The starting design is a 63-residue helical minibinder that lays its first helix across a bacterial rhodanese domain-containing protein.

Target: MNPNQLIYAGNLTPKETWERLQDDPSAVLIDVRTPEEWAYVGVPDITSLGRACMFVPWLSYPTMAINKDFVAQVLKTAKPRSNDTTILFICRSGYRSAFAAHALTEMGYSNCYNVAFGFEGDLDSQKRRGTINGWKISGLPWVQS

Starting binder: MSEREKLKRKAFVILLSKIDNIIEWYFGENGGLNIEVVKENKEEFIKDIEEVASLIKFIKEED

Modelled complex:
């Protein structure tokens, strides 16, 4: 699938995502990175908003195959109350999570968003992440094990 | 988990990072390869691809 052909409700920056979570108690945040990334990079912490970030990988170790159970696992985990429940997907920099948002949109979930720039953010001019945008540099809560 | 398996799991994080970087540096807005960027950065592009291949090989090796 060409990224320009993905259909979902839109992109929200990390700060806009935080505001949406504050304003809508039914909204959920799903991290679609891999367990290895959660363990070694860190994860968003939205517990101060009375919720927990949920975790469903888009790609599987070791082959990077798409998780064939992704949609079912999201629905089992998030248990959205309706087809228009706000579901926000986050990954490293926004690439994988756009596919995730599209996958749920194809199943009839009309309020799926991609978190632009993701957890770590875009590469800067020196090929480093975490310097210009992303969840971590936005000053939003996160934890590392 | 063995020390070798732990290394494979860490290598997987690096592999995902390198693939994301390749997509961002070398691929255009429509998902196609940007030939002009590749031409301008040919040696770096080849190195990036070789590193991806090397990581895949390591991760898939039998213990």

Near the start of that helix, binder R9 forms a salt bridge with target E36, and binder F12 lies against target T34, E36, Y61, P62 and M64. Farther along, binder D20 pairs with target R92 and R96, and binder E24 with target R129. A loop and the third helix add contacts at the edges. Every structure here is computed, and every verdict on binding comes from a prediction of the interface, with nothing measured.

So if I introduce N21D, E29K and I56K, does binding go down?

Prediction: No, it goes up. At position 21, a hydrogen bond to target R129 becomes a salt bridge. Binder K29 trades a backbone hydrogen bond to target N4 for a salt bridge with target D122, while binder K56 only grazes target M64. Better charge pairing is a plausible cause, though no single mutation can take the credit. All three are carried forward.

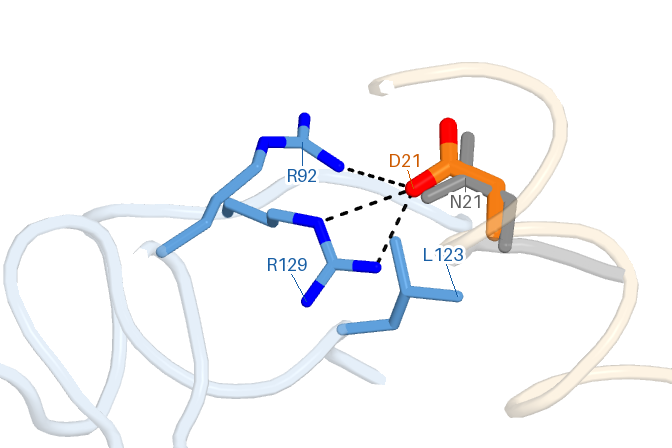
N21D beside target R92, L123 and R129, with the old side chain gray, the new one orange and target residues blue. Each close-up shows one of several predicted models, with close polar atoms joined by dashes; only those that persist from model to model count as bonds in the text.

Could you assess whether L15A with E24K makes a better or a worse binder?

Prediction: A worse binder than the best design so far. Binder A15 hardly reaches target M64, which the leucine covered. Binder K24 pairs with target D122 but gives up target R129, and binder D20 loses its bridge to target R96. One new charge pair apparently cannot offset these losses.

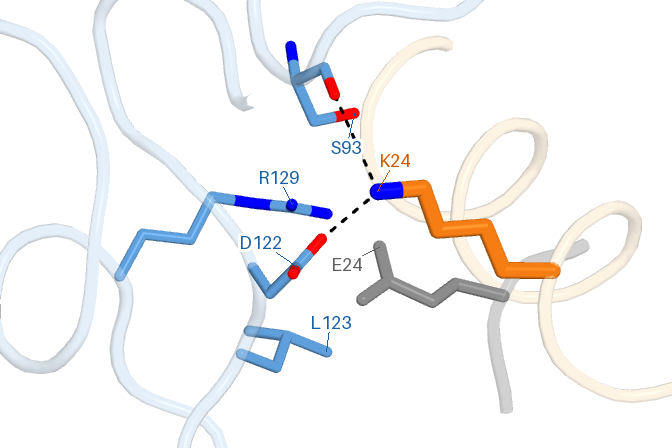
E24K with target S93, D122, L123 and R129.

If we introduce R9Y and Y26W, should we expect the binder to improve?

Prediction: No, expect a steep decline. The variant has no reliable placement on the target. Binder Y26 only brushed target K127, whereas binder R9 lay against target Y61 and paired with target E36. Tyrosine lacks the charge for that pairing, making it the likelier culprit.

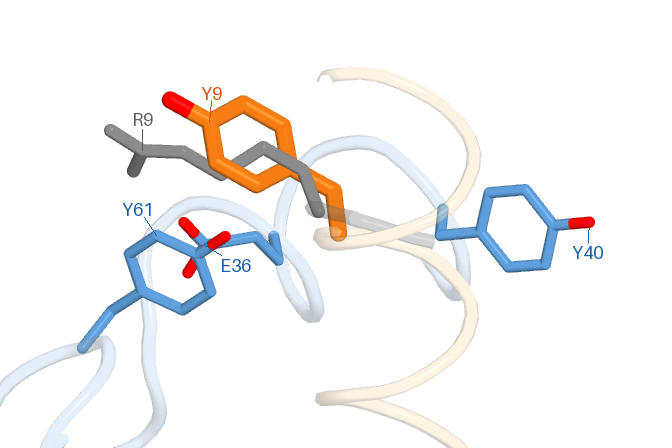
R9Y with target E36, Y40 and Y61.

Consider R9K with F12L. Does it raise, lower or preserve binding?

Prediction: It lowers it sharply, and the binder's position becomes uncertain. Lysine keeps the positive charge, but leucine replaces the broad ring that spanned the target surface around Y61, P62 and M64. A smaller side chain may leave that patch poorly filled.

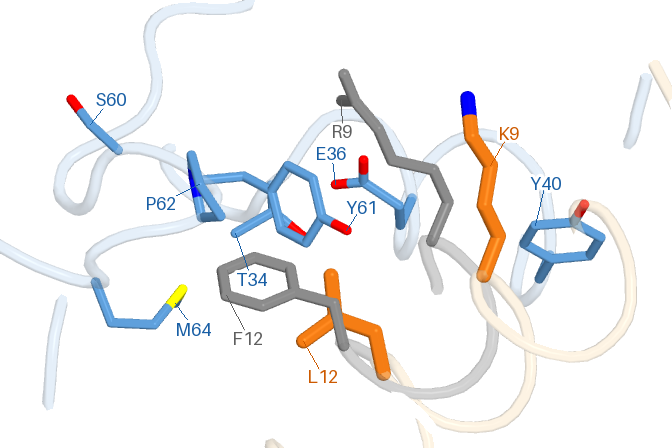
F12L and R9K with target T34, E36, Y40, S60, Y61, P62 and M64.

Would the K10R, L16D variant bind more weakly than the best design so far, or more strongly?

Prediction: Much more weakly, most likely. Binder R10 rests on target Y40 as the lysine did. Binder L16 sat against target T34, E37 and M64; aspartate brings a negative charge next to that glutamate. It bridges to target R92 and R96, but binder D20 loses the latter. Repulsion and lost packing probably outweigh the new bridges.

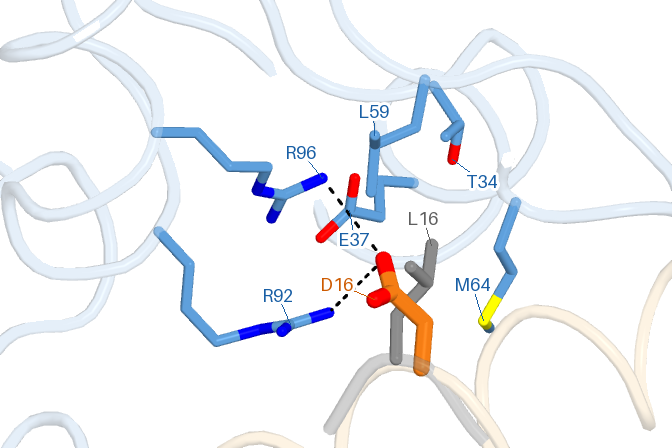
L16D with target T34, E37, L59, M64, R92 and R96.

What happens to affinity when N30G is introduced?

Prediction: Affinity holds steady. In the binder's loop, N30 only skims target N2 and N4, and glycine makes a backbone hydrogen bond to the latter. The side chain seems to contribute little, and the mutation is not kept.

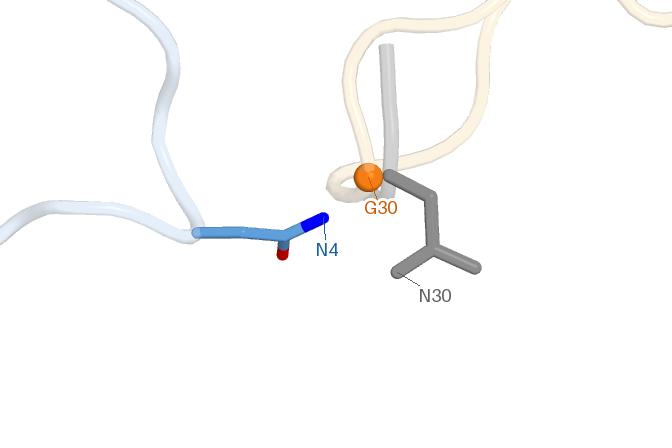
N30G with target N4.

So if I introduce L15Q, D21Y and D48E, does binding go down?

Prediction: Yes, it drops a long way, and no dependable complex emerges. Glutamine puts a polar group where leucine met target M64, and tyrosine removes the charge that paired with target R129. Glutamate lengthens the acid that reached target K127. Any of these could contribute.

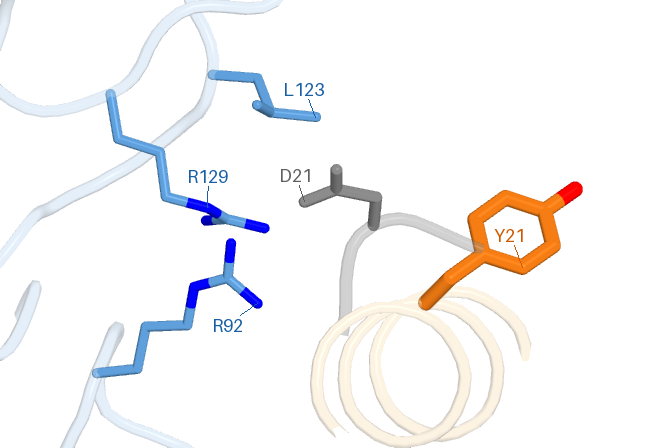
D21Y with target R92, L123 and R129.

Do R9E and V13N together make a better or a worse binder?

Prediction: A far worse binder, with no trustworthy docking arrangement. Binder E9 would face target E36 with a like charge, and asparagine replaces a valine nestled against target E36, E37 and Y40. Repulsion and poorer packing are both reasonable suspects.

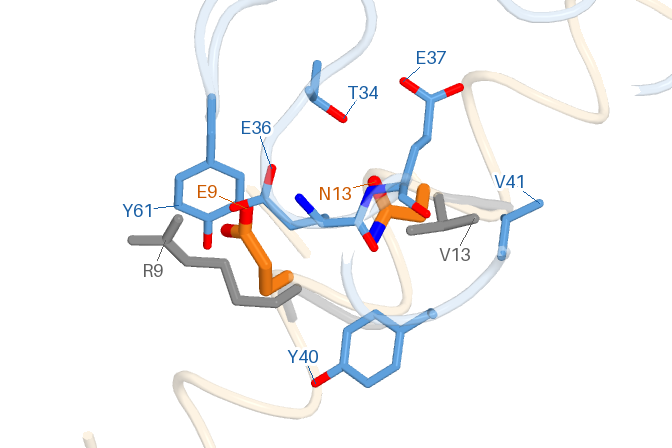
V13N and R9E, laid onto the earlier design's pose, with target T34, E36, E37, Y40, V41 and Y61.

If we introduce S17R, should we expect the binder to improve?

Prediction: Yes, expect an improvement. Binder S17 made a hydrogen bond to target R92; arginine stretches along both target R92 and R129. The added contact surface seems to outweigh the nearby positive charge, perhaps helped by the binder's neighbouring aspartates. This variant becomes the best design so far.

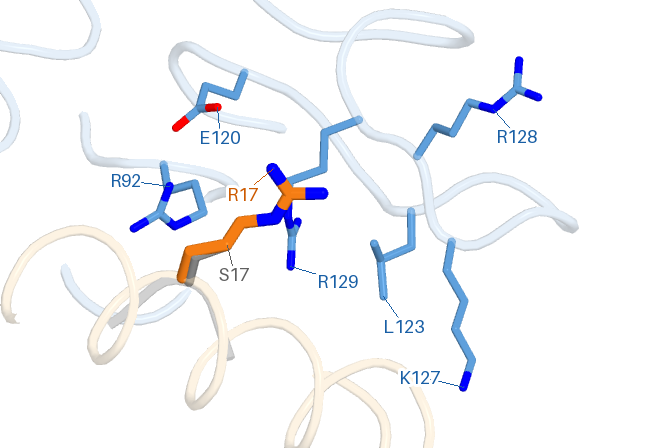
S17R with target R92, E120, L123, K127, R128 and R129.

Consider E5K with I59V. Does it raise, lower or preserve binding?

Prediction: It lowers it greatly. Binder K5 loses the glutamate's hydrogen bond to target Y61, while binder V59 still meets target Y61 and P62. Binder F12, V13 and L16 each lose some packing, so the helix may sit less snugly despite new salt bridges farther along.

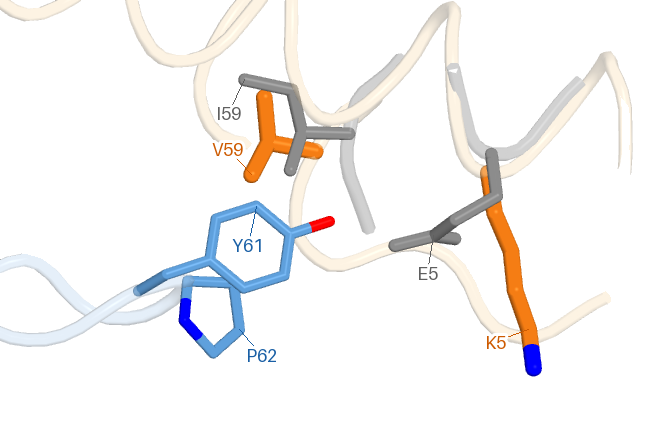
I59V and E5K with target Y61 and P62.

Would the E24Q variant bind more weakly or more strongly?

Prediction: Probably neither; the two are roughly equal. Glutamine gives up the salt bridge with target R129 but escapes the like charge of target D122, and it hydrogen bonds to the backbone of target L123. These effects may cancel, and E24 stays.

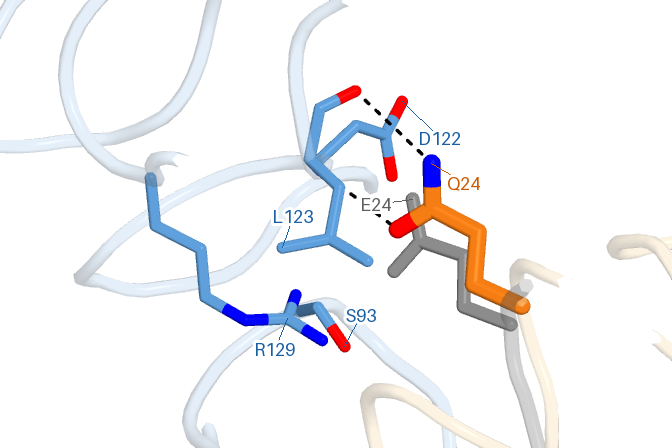
E24Q with target S93, D122, L123 and R129.

What happens to affinity when R9F and E24D are introduced?

Prediction: Affinity falls steeply, and the model cannot settle where the binder sits. Phenylalanine cannot form a salt bridge with target E36, and aspartate shortens the reach toward target R129. Since position 24 tolerates losing its charge, suspicion falls mainly on position 9.

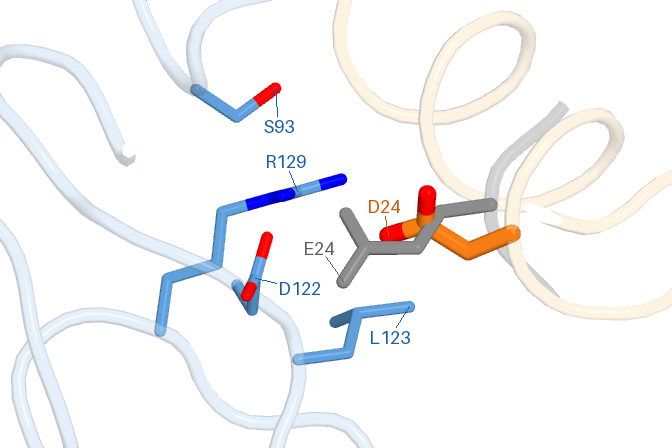
E24D with target S93, D122, L123 and R129.

So if I introduce R17A and W25I, does binding go down?

Prediction: Yes, it drops. Binder A17 makes a backbone hydrogen bond to target R92 but loses the arginine's broad contact. Binder I25 keeps target L123 and K127 while letting go of target S125, and binder E44 loses its bridge to target K127. Given the gain from S17R, removing that arginine is the likelier cause.

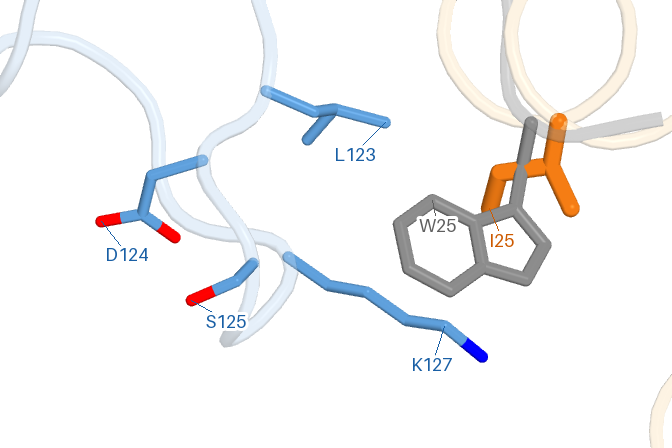
W25I with target L123, D124, S125 and K127.

Does R9M alone make a better or a worse binder?

Prediction: A much worse binder, without a credible bound position. Methionine is long and flexible like arginine, but uncharged. This variant isolates position 9 and suggests that a greasy chain against target Y61 cannot replace the salt bridge with target E36.

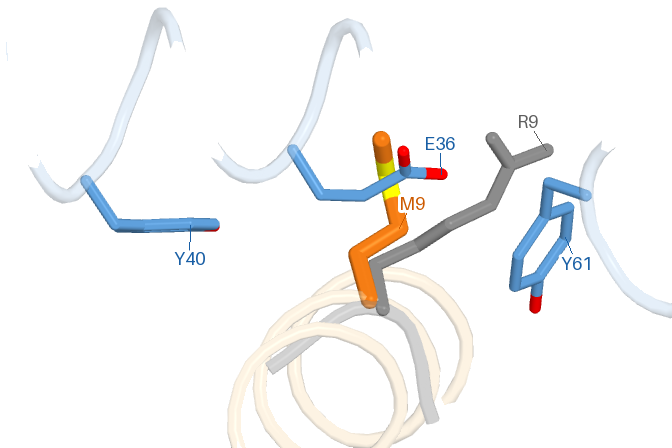
R9M with target E36, Y40 and Y61.

If we introduce N30G now that R17 is in place, should we expect the binder to improve?

Prediction: No, expect no meaningful change. The asparagine makes only glancing contact with target N2, P3 and N4, and glycine again hydrogen bonds to target N4 through the backbone. The binder keeps N30.

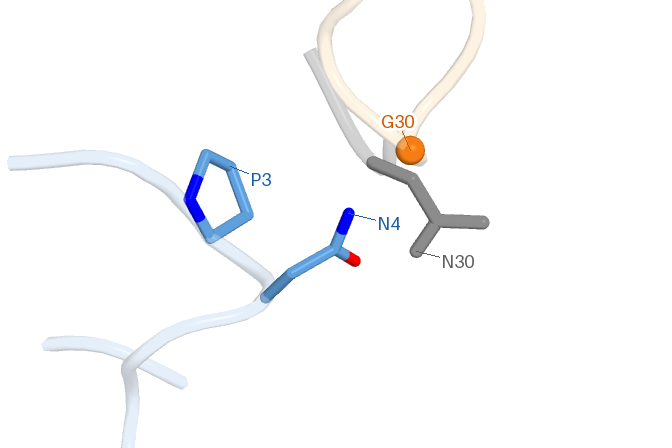
N30G with target P3 and N4.

Consider E5A with R9K. Does it raise, lower or preserve binding?

Prediction: It lowers it. Binder K9 retains the salt bridge with target E36 and the packing on target Y61, but binder A5 loses the hydrogen bond to that tyrosine. The lost bond may explain the decline, although lysine could also be an imperfect substitute. The complex survives here, which suggests F12L contributed to the earlier collapse with R9K.

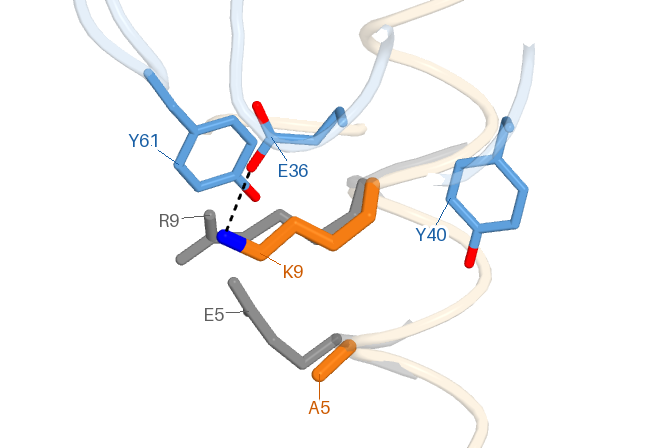
R9K and E5A with target E36, Y40 and Y61.

Would the K8R, I59L variant bind more weakly or more strongly?

Prediction: More weakly, most likely. Binder position 8 stays on the fringe with either side chain. Binder I59 rested on target Y61 and P62, whereas leucine scarcely reaches the proline, and binder K10 and V13 lose contacts too. Side-chain shape may matter here, since isoleucine and leucine are the same size.

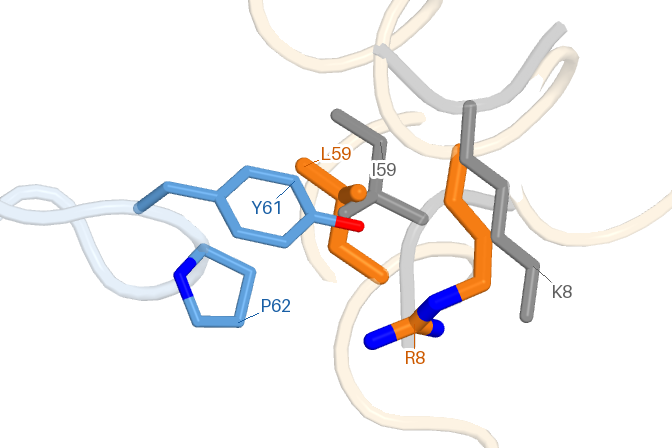
I59L and K8R with target Y61 and P62.

What happens to affinity when E24F is introduced?

Prediction: Affinity stays about level. The ring lies against target D122 and L123, removing both the repulsion from that aspartate and the bridge to target R129. As with glutamine, gains and losses appear to balance, and the mutation is set aside.

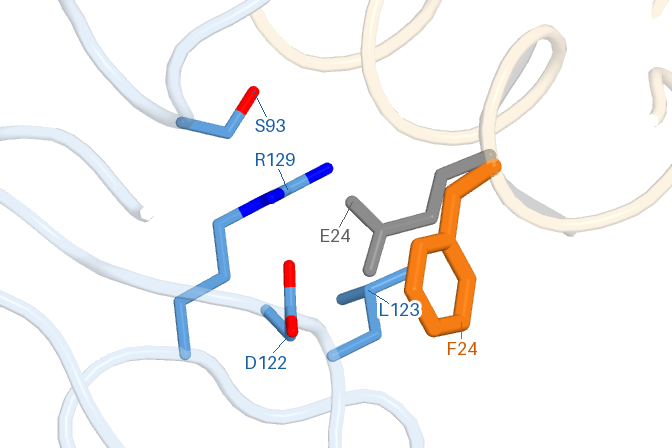
E24F with target S93, D122, L123 and R129.

So if I introduce I14E and W25I, does binding go down?

Prediction: No, it goes up. Binder position 14 has no lasting target contact before or after, and binder I25 again holds target L123 and K127 without target S125. Hydrogen bonds appear from binder L16, R17 and N30 to target R92, K127 and N2, respectively, each involving backbone. The mutated residues' own contacts do not explain the gain, but it supports R17A as the problem in the earlier W25I variant. Both mutations are kept.

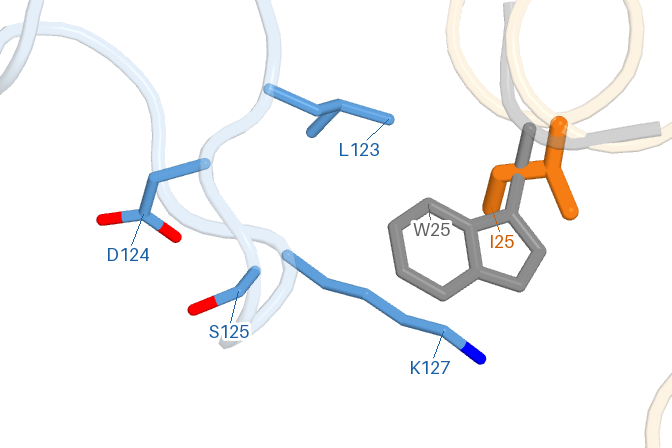
W25I with target L123, D124, S125 and K127.

The best design overall carries I14E, S17R, N21D, W25I, E29K and I56K. It is predicted to bind far better than the start, with a confidently modelled interface.

Final binder: MSEREKLKRKAFVELLRKIDDIIEIYFGKNGGLNIEVVKENKEEFIKDIEEVASLKKFIKEED

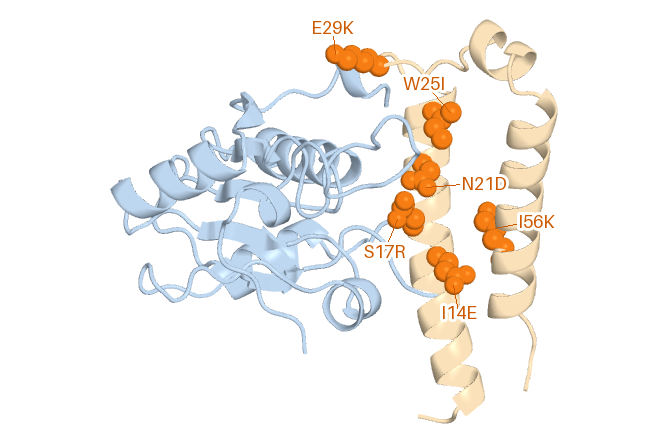
The final complex, with the target pale blue, the binder pale orange and side chains that differ from the start as orange spheres.

So what does this target want from a binder? The predictions favor a positive residue at binder position 9, with arginine the best supported, to pair with target E36. Around it they favor nonpolar packing: a large ring at binder F12, with V13, L15 and L16 covering the target from Y40 to M64, and binder E5 and I59 holding target Y61. The support for those neighbours comes from combined mutations, so their individual worth is less certain.

Farther along, the predictions favor acids at binder positions 20 and 21, facing target R92, R96 and R129, and a long arginine at binder position 17. Isoleucine suffices at binder position 25, while position 24 accepts glutamate, glutamine or phenylalanine, and position 30 can do without a side chain. They argue against a neutral or acidic residue at binder position 9, an acid beside target E37, and smaller or more polar replacements in the patch around target Y61 and M64.